# Mutating a nanobody against the RTF1 Plus3 domain

The target is the Plus3 domain of human RNA polymerase-associated protein RTF1 homolog.

Target sequence: VSLPEELNRVRLSRHKLERWCHMPFFAKTVTGCFVRIGIGNHNSKPVYRVAEITGVVETAKVYQLGGTRTNKGLQLRHGNDQRVFRLEFVSNQEFTESEFMKWKEAMFSAGMQLPTLDEINKKELSIKEALN

Starting nanobody, numbered sequentially along the chain: DVQLVESGGGLVQPGGSLRLSCAASGFTISTSDVGWFRQAPGKEREFIGAIIVLGGGIYYADSEQGRFTISRDNSKNTLYLQMNSLRPEDTAVYYCAKNAEVPTGHFNADDYDYWGQGTLVTVSS

Backbone model:
Amino acid sequence: VSLPEELNRVRLSRHKLERWCHMPFFAKTVTGCFVRIGIGNHNSKPVYRVAEITGVVETAKVYQLGGTRTNKGLQLRHGNDQRVFRLEFVSNQEFTESEFMKWKEAMFSAGMQLPTLDEINKKELSIKEALN
Amino acid sequence: DVQLVESGGGLVQPGGSLRLSCAASGFTISTSDVGWFRQAPGKEREFIGAIIVLGGGIYYADSEQGRFTISRDNSKNTLYLQMNSLRPEDTAVYYCAKNAEVPTGHFNADDYDYWGQGTLVTVSS
């Protein structure tokens, strides 16, 4: 991929994750997708990063997510960094250009390949099939 | 053995500044989620902020509104809390803490499994 809109095709919003988290095969469906994840504040403004979902894990406690309750968390990867986040930290908005560029830098520094457009197309198709 | 030792507390006048340190041993702070909490007398421990291992993320409690800055020095395995514009309501024991290896959150004391002994900060005119 070379543009943020290409990666946004497999970006999952918090609203989608809220609707899907109780579905069969949730983990398989969302693994390999991307999220815009809130990682903190800078000058009282939220800061986000591009992250790949590498898996789904159970949190120790059930928590409220919008109109539902869940114990699911996302294993996220950003270059060499990996961490579990609750679904509540996922943004509903698309990646910005600067967020995308920071992610590309992290991937290159980690010696990792970016997803190809073919891989993005395949993931989109697999999501469509899982939802049927 | 995981240990966290806070230092730098003391008496400071309102409007003043103070820098707290948390020396870590038994783990590497650059690869762990670590944070600061405080506990005023008769109150529950309150989240101040944490460094998250994902793209250098730092979360701050909304109540601090830019007065506090968390940083670290990986060569010294040390976490810092810079506190500016201190107010009497900032009087508390300040703790640093290490999050669980598989965390379920970052904002609650129950999410953290190792704690320092604390350092007292008193803000008084």

Every structure here is modeled, and every binding outcome is a prediction drawn from it rather than a measurement.

## Step 1: T104L

Binder Thr104, in CDR3, has no lasting contact with the target. What does a larger, hydrophobic leucine do?

Prediction: Computed binding goes down, and the starting design remains the current lead. The mutant cannot be placed reliably on the target, so no contacts explain the loss.

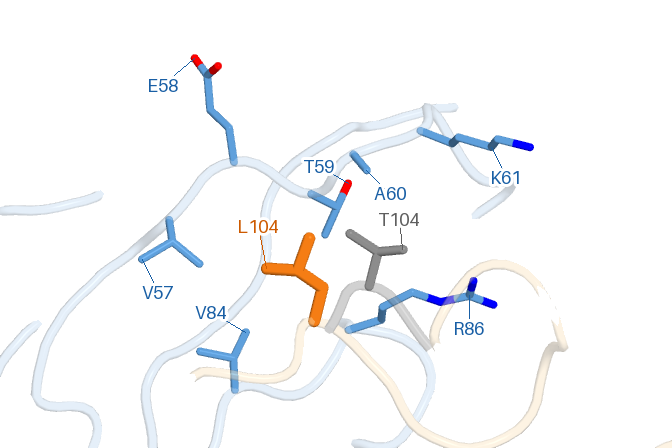
T104L, with the old side chain gray, the new one orange, and target residues including Thr59, Val84 and Arg86 blue. The close-ups each come from a single predicted structure, whose polar contacts are dashed; only those that persist from model to model count as bonds in the text.

## Step 2: N99D+P103Y+H106Y

In CDR3, Pro103 rests against target Arg83, while Asn99 and His106 have no steady partners. How do an acid and two tyrosines compare?

Prediction: Computed binding is about level, so the mutations are not kept. In a shifted pose, Asp99 forms a salt bridge with target Arg83. Tyr103 meets target Arg83, Phe85 and Phe89 and pairs its backbone with that of Val84. Tyr106 lies on target Gly40 and hydrogen-bonds to the Asn41 backbone. Binder Glu101 loses its backbone bond to Arg83, which may offset some of these gains.

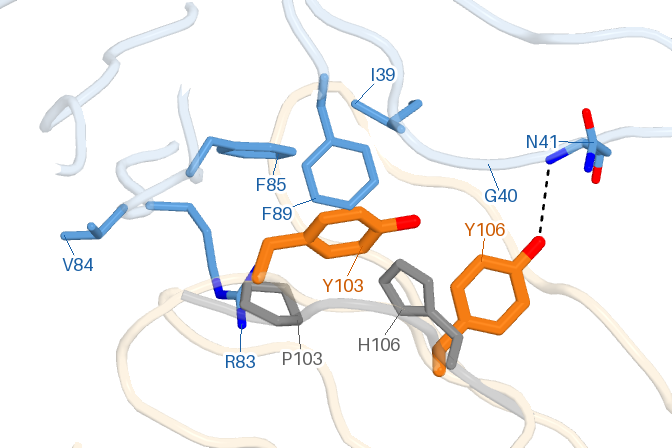
P103Y+H106Y near target Gly40, Asn41, Arg83, Phe85 and Phe89, with the old binder laid onto the new pose.

## Step 3: G57M+Y59L+N99E

In CDR2, Tyr59 grazes target Ile39. Binder Gly57 and Asn99 make no regular contact. What follows from changing all three?

Prediction: This variant probably comes out behind, and it is dropped. The pose moves, Met57 reaches target Ile39, Gly40 and Val47, and Glu99 forms a salt bridge with target Arg83. Leu59 only brushes the surface. The added contacts do not account for a decline.

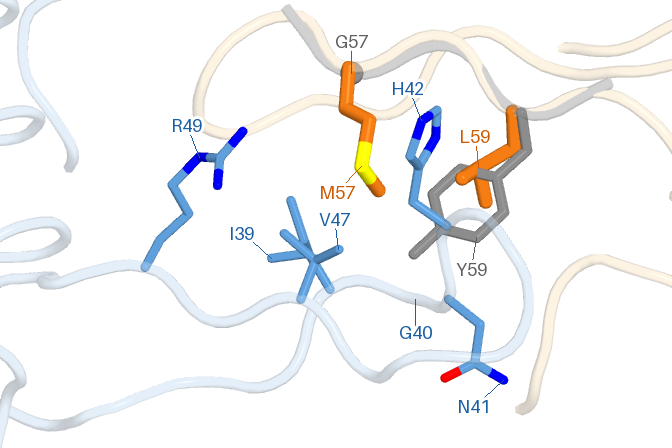
G57M+Y59L near target Ile39, Gly40, His42 and Val47, with the old binder laid onto the new pose.

## Step 4: L54I+I58T+H106P

Leu54 in CDR2 sits against target Arg77, His78, Asp81 and Phe85, whereas binder Ile58 and His106 lack stable contacts. Which way do these mutations move the prediction?

Prediction: Computed binding probably falls, leaving the current lead in place. Ile54 touches target Leu76, His78 and Phe85, and Pro106 finds target Phe89. The pose shifts, and binder Ala100 and Glu101 both lose their backbone bonds to target Arg83, a plausible cost that cannot be assigned to one mutation.

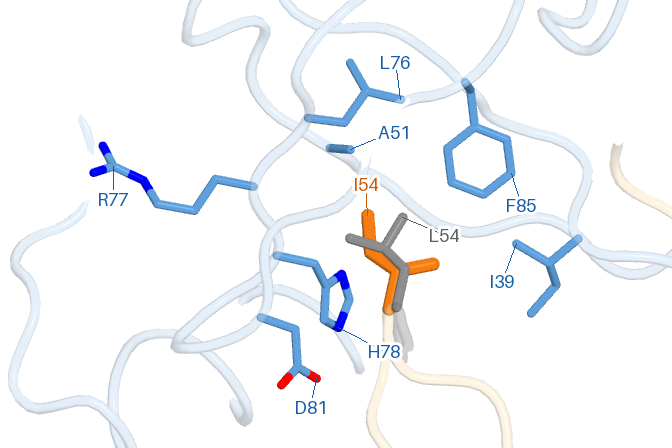
L54I among target Leu76, Arg77, His78, Asp81 and Phe85.

## Step 5: L54F+P103Y+H106Y

Leu54 contacts the patch around target His78 and Phe85, Pro103 touches target Arg83, and His106 has no fixed partner. What happens with a phenylalanine and two tyrosines?

Prediction: The variant comes out ahead and becomes the current lead. Phe54 keeps leucine's partners and adds target Ile37, Leu76, Gln82 and Arg83. The tyrosines repeat their step 2 contacts, and Tyr103 also hydrogen-bonds to the backbone of target Ile39.

The broad ring at position 54 probably fills its site more fully. Step 2 also carried N99D, however, so the comparison does not isolate L54F.

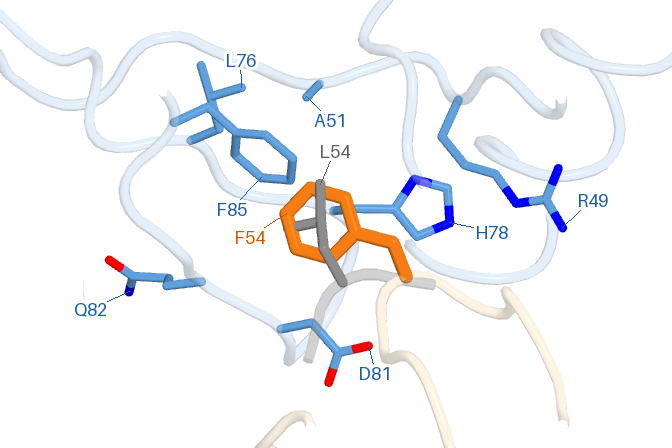
L54F among target Arg49, Leu76, His78, Asp81, Gln82 and Phe85.

## Step 6: D33W

Asp33 in CDR1 lies against target Arg83 and forms a salt bridge with it. What comes of exchanging that charge for a large ring?

Prediction: Computed binding hardly changes, and Asp33 stays. Trp33 contacts target Ile39, Arg83 and Phe85, but the salt bridge disappears, as does the bond from binder Tyr103 to target Ile39. The extra packing seems to roughly repay the lost polar interactions.

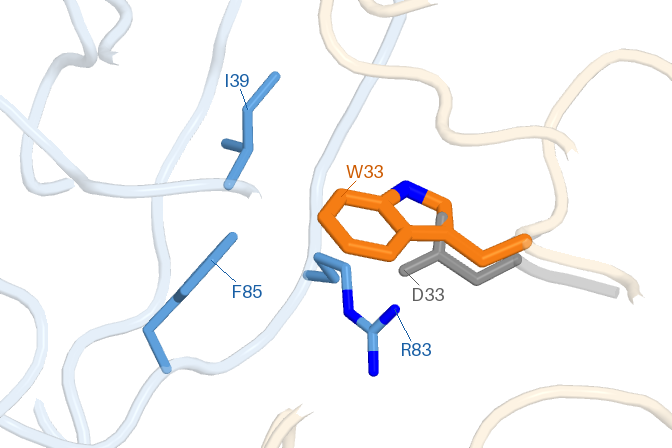
D33W beside target Ile39, Arg83 and Phe85.

## Step 7: I58T+T104V+D111E

Thr104 now leans on target Arg86, Ile58 skims target His42, and binder Asp111 has no steady contact. Do three modest substitutions matter?

Prediction: They are predicted to destabilize the complex and are discarded. Val104 only grazes target Arg86 and Phe89, while Thr58 and Glu111 find no partners. Binder Asn99 loses a hydrogen bond to target Arg83, and binder Val102 leaves target Thr59. Threonine's hydroxyl may suit the charged surroundings of Arg86 better than a methyl group, though valine is not tested alone.

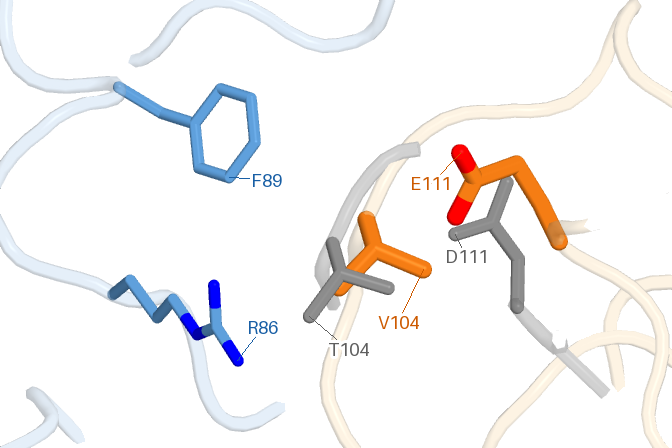
T104V+D111E with target Arg86 and Phe89.

## Step 8: N99D+A100Q+F107G

Asn99 hydrogen-bonds to target Arg83, and Ala100 does so through its backbone. Binder Phe107 makes no lasting contact. How does this CDR3 combination fare?

Prediction: Computed binding goes up, and all three mutations join the current lead. Asp99 presses against target Arg83 in a salt bridge, Gln100 keeps the backbone bond, and Gly107 remains without a partner. Charge pairing is an appealing explanation, but the other mutations may contribute, and the earlier combinations with an acid at position 99 show no gain.

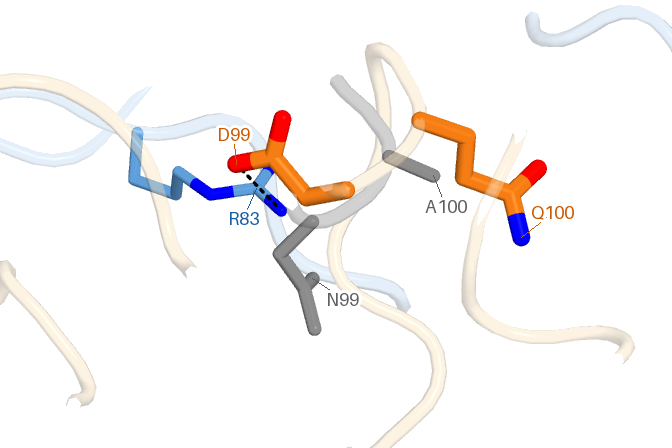
N99D+A100Q beside target Arg83.

## Step 9: I58T

Binder Ile58 has no consistent target contact in the current lead. What does threonine do on its own?

Prediction: The two designs finish about even, so Ile58 is retained. Thr58 does not engage the target either. This suggests that the setbacks in steps 4 and 7 owe more to the accompanying mutations.

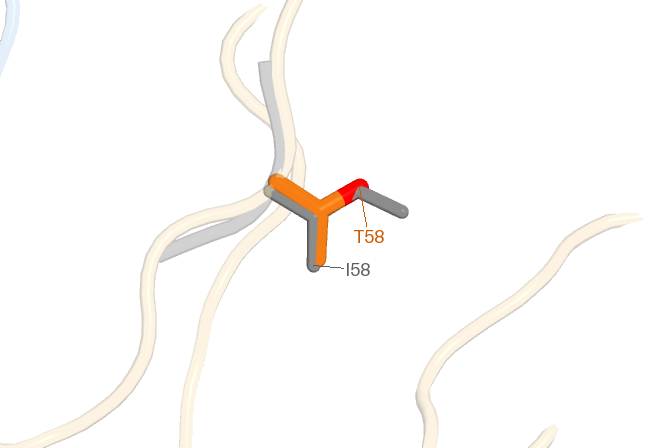
I58T, with no target residue close enough to be drawn.

## Step 10: D99T+Y103F+T104Y

Asp99 pairs with target Arg83, and Thr104 touches target Arg86. Tyr103 lies against target Arg83, Phe85 and Phe89 and bonds to the backbones of Ile39, Val84 and Arg86. What happens when all three are replaced?

Prediction: Computed binding drops sharply, and the current lead stands. Thr99 offers target Arg83 a hydrogen bond in place of the salt bridge. Phe103 still packs against the target but loses all three hydrogen bonds, and binder Gln100 loses its bond to Arg83. Tyr104 bonds to target Arg86 and reaches Phe89, apparently too little to replace that polar network.

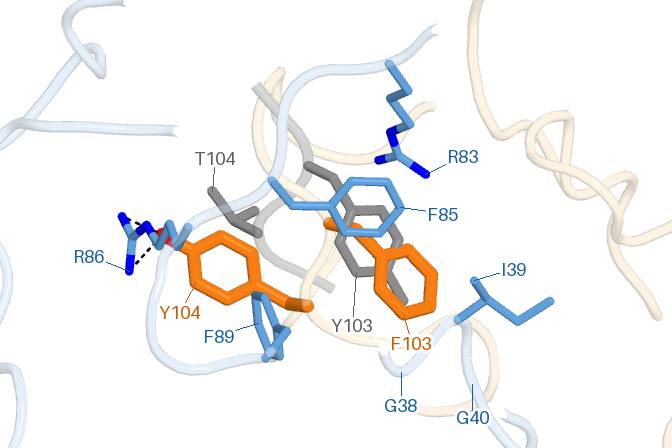
Y103F+T104Y near target Ile39, Arg83, Phe85, Arg86 and Phe89.

## Step 11: Y59Q+E101D+Y103Q

Tyr59 covers target Gly40, Asn41 and Val47. Glu101 makes a backbone bond to target Arg83, and Tyr103 spans target Arg83, Phe85 and Phe89. What is the effect of smaller polar side chains?

Prediction: The variant comes out far behind and is set aside. Gln59 turns to target His42, and Asp101 loses the backbone bond. Gln103 preserves the bonds to target Ile39 and Val84 but gives up Phe89 and Arg86. Hydrogen bonding alone may be a poor substitute for the two rings, although E101D could share the blame.

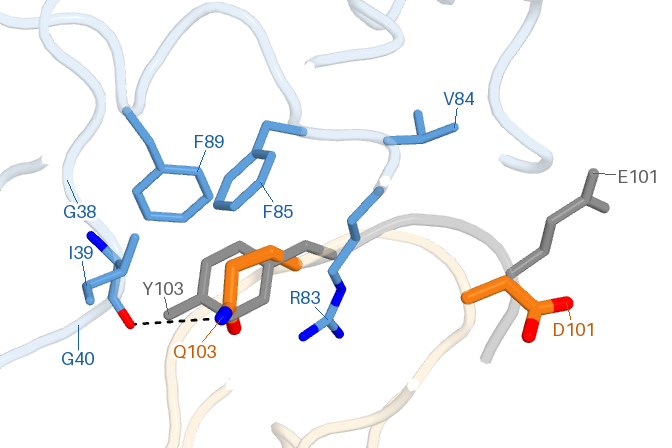
E101D+Y103Q near target Ile39, Arg83, Val84, Phe85 and Phe89.

## Step 12: I29F

Ile29 in CDR1 makes no sustained contact with the target. What does phenylalanine do here?

Prediction: The mutation is predicted to stabilize the complex and enters the current lead. Phe29 has no target partner either. Elsewhere, binder Tyr59 gains target Ile39, and binder Phe54 loses target Ile37. These contacts do not clearly explain the gain, which might reflect an indirect effect on loop shape.

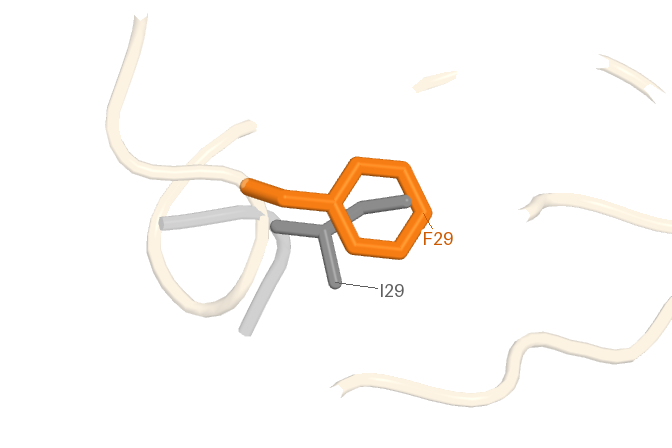
I29F, with no target residue near enough to appear.

## Step 13: F29I+E101G+Y106W

Binder Phe29 has no regular target contact, and Glu101 bonds through its backbone to target Arg83. Tyr106 rests on target Gly40 and bonds to the Asn41 backbone. How does the design respond to these replacements?

Prediction: Computed binding falls steeply, and none is kept. Gly101 loses the backbone bond, perhaps because glycine loosens the loop. Trp106 stays on target Gly40 but bonds to the Ile39 backbone instead. Binder Gly55 also loses its bond to target Asp81. Undoing I29F probably adds to the cost.

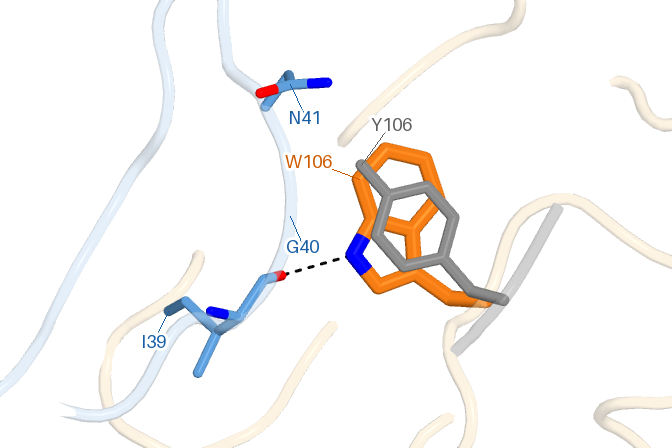
Y106W beside target Ile39, Gly40 and Asn41.

## Step 14: I58T+Q100S+Y106W

Ile58 lightly touches target His42, Gln100 has a backbone bond to target Arg83, and Tyr106 engages target Gly40 and Asn41. Where does this combination land?

Prediction: It lands far behind in the prediction, so the current lead is unchanged. Ser100 keeps the backbone bond, and Thr58 has no partner. Trp106 bonds to the backbone of target Ile39 and no longer covers Gly40. As in step 13, binder Phe54 loses target Ala51 and Arg83, and binder Gly55 releases target Asp81. Tryptophan is common to both steps, so its bulk is a reasonable suspect, though it is never tested alone.

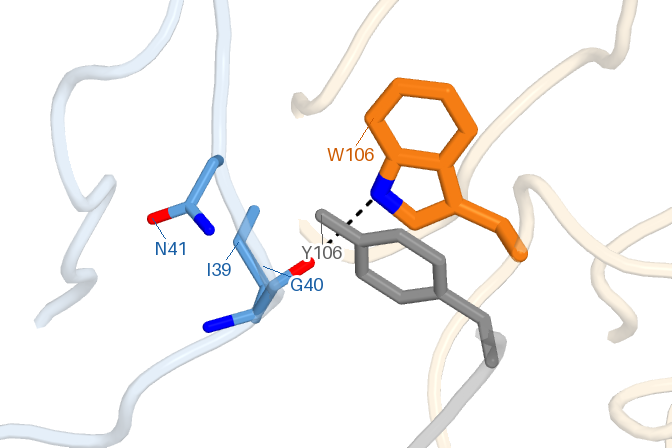
Y106W with target Ile39, Gly40 and Asn41.

## The resulting design

The best design overall comes from step 12 and carries I29F+L54F+N99D+A100Q+P103Y+H106Y+F107G. Its computed binding is far above that of the start, and its interface is modeled with confidence.

Final sequence: DVQLVESGGGLVQPGGSLRLSCAASGFTFSTSDVGWFRQAPGKEREFIGAIIVFGGGIYYADSEQGRFTISRDNSKNTLYLQMNSLRPEDTAVYYCAKDQEVYTGYGNADDYDYWGQGTLVTVSS

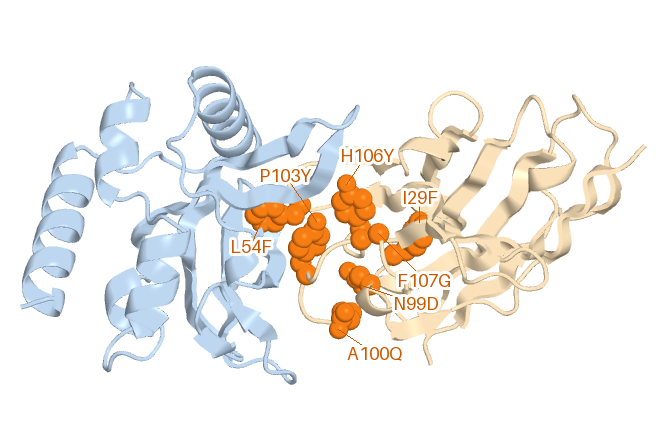
The whole final complex, with the target pale blue, the binder pale orange, and side chains that differ from the start as orange spheres.

## What this target wants from a binder

The predictions favor a binder that surrounds target Arg83, here with salt bridges from Asp33 and Asp99 and backbone bonds from positions 100 and 101. Tryptophan at binder position 33 does about as well as the acid.

They also favor aromatic rings around that center. Phe54 fills the site lined by target Leu76, His78 and Phe85. Tyr103 combines packing against target Phe85 and Phe89 with hydrogen bonds to the target backbone, while Tyr59 and Tyr106 cover the stretch around target Gly40. Threonine is the preferred residue among those tried at binder position 104, and Phe29 helps without a steady contact of its own.

The predictions argue against leucine at binder position 104 and against combinations that replace Tyr103, shorten Glu101 or put tryptophan at 106. New contacts alone are a weak guide: each of the largest predicted losses gains some while breaking existing backbone hydrogen bonds.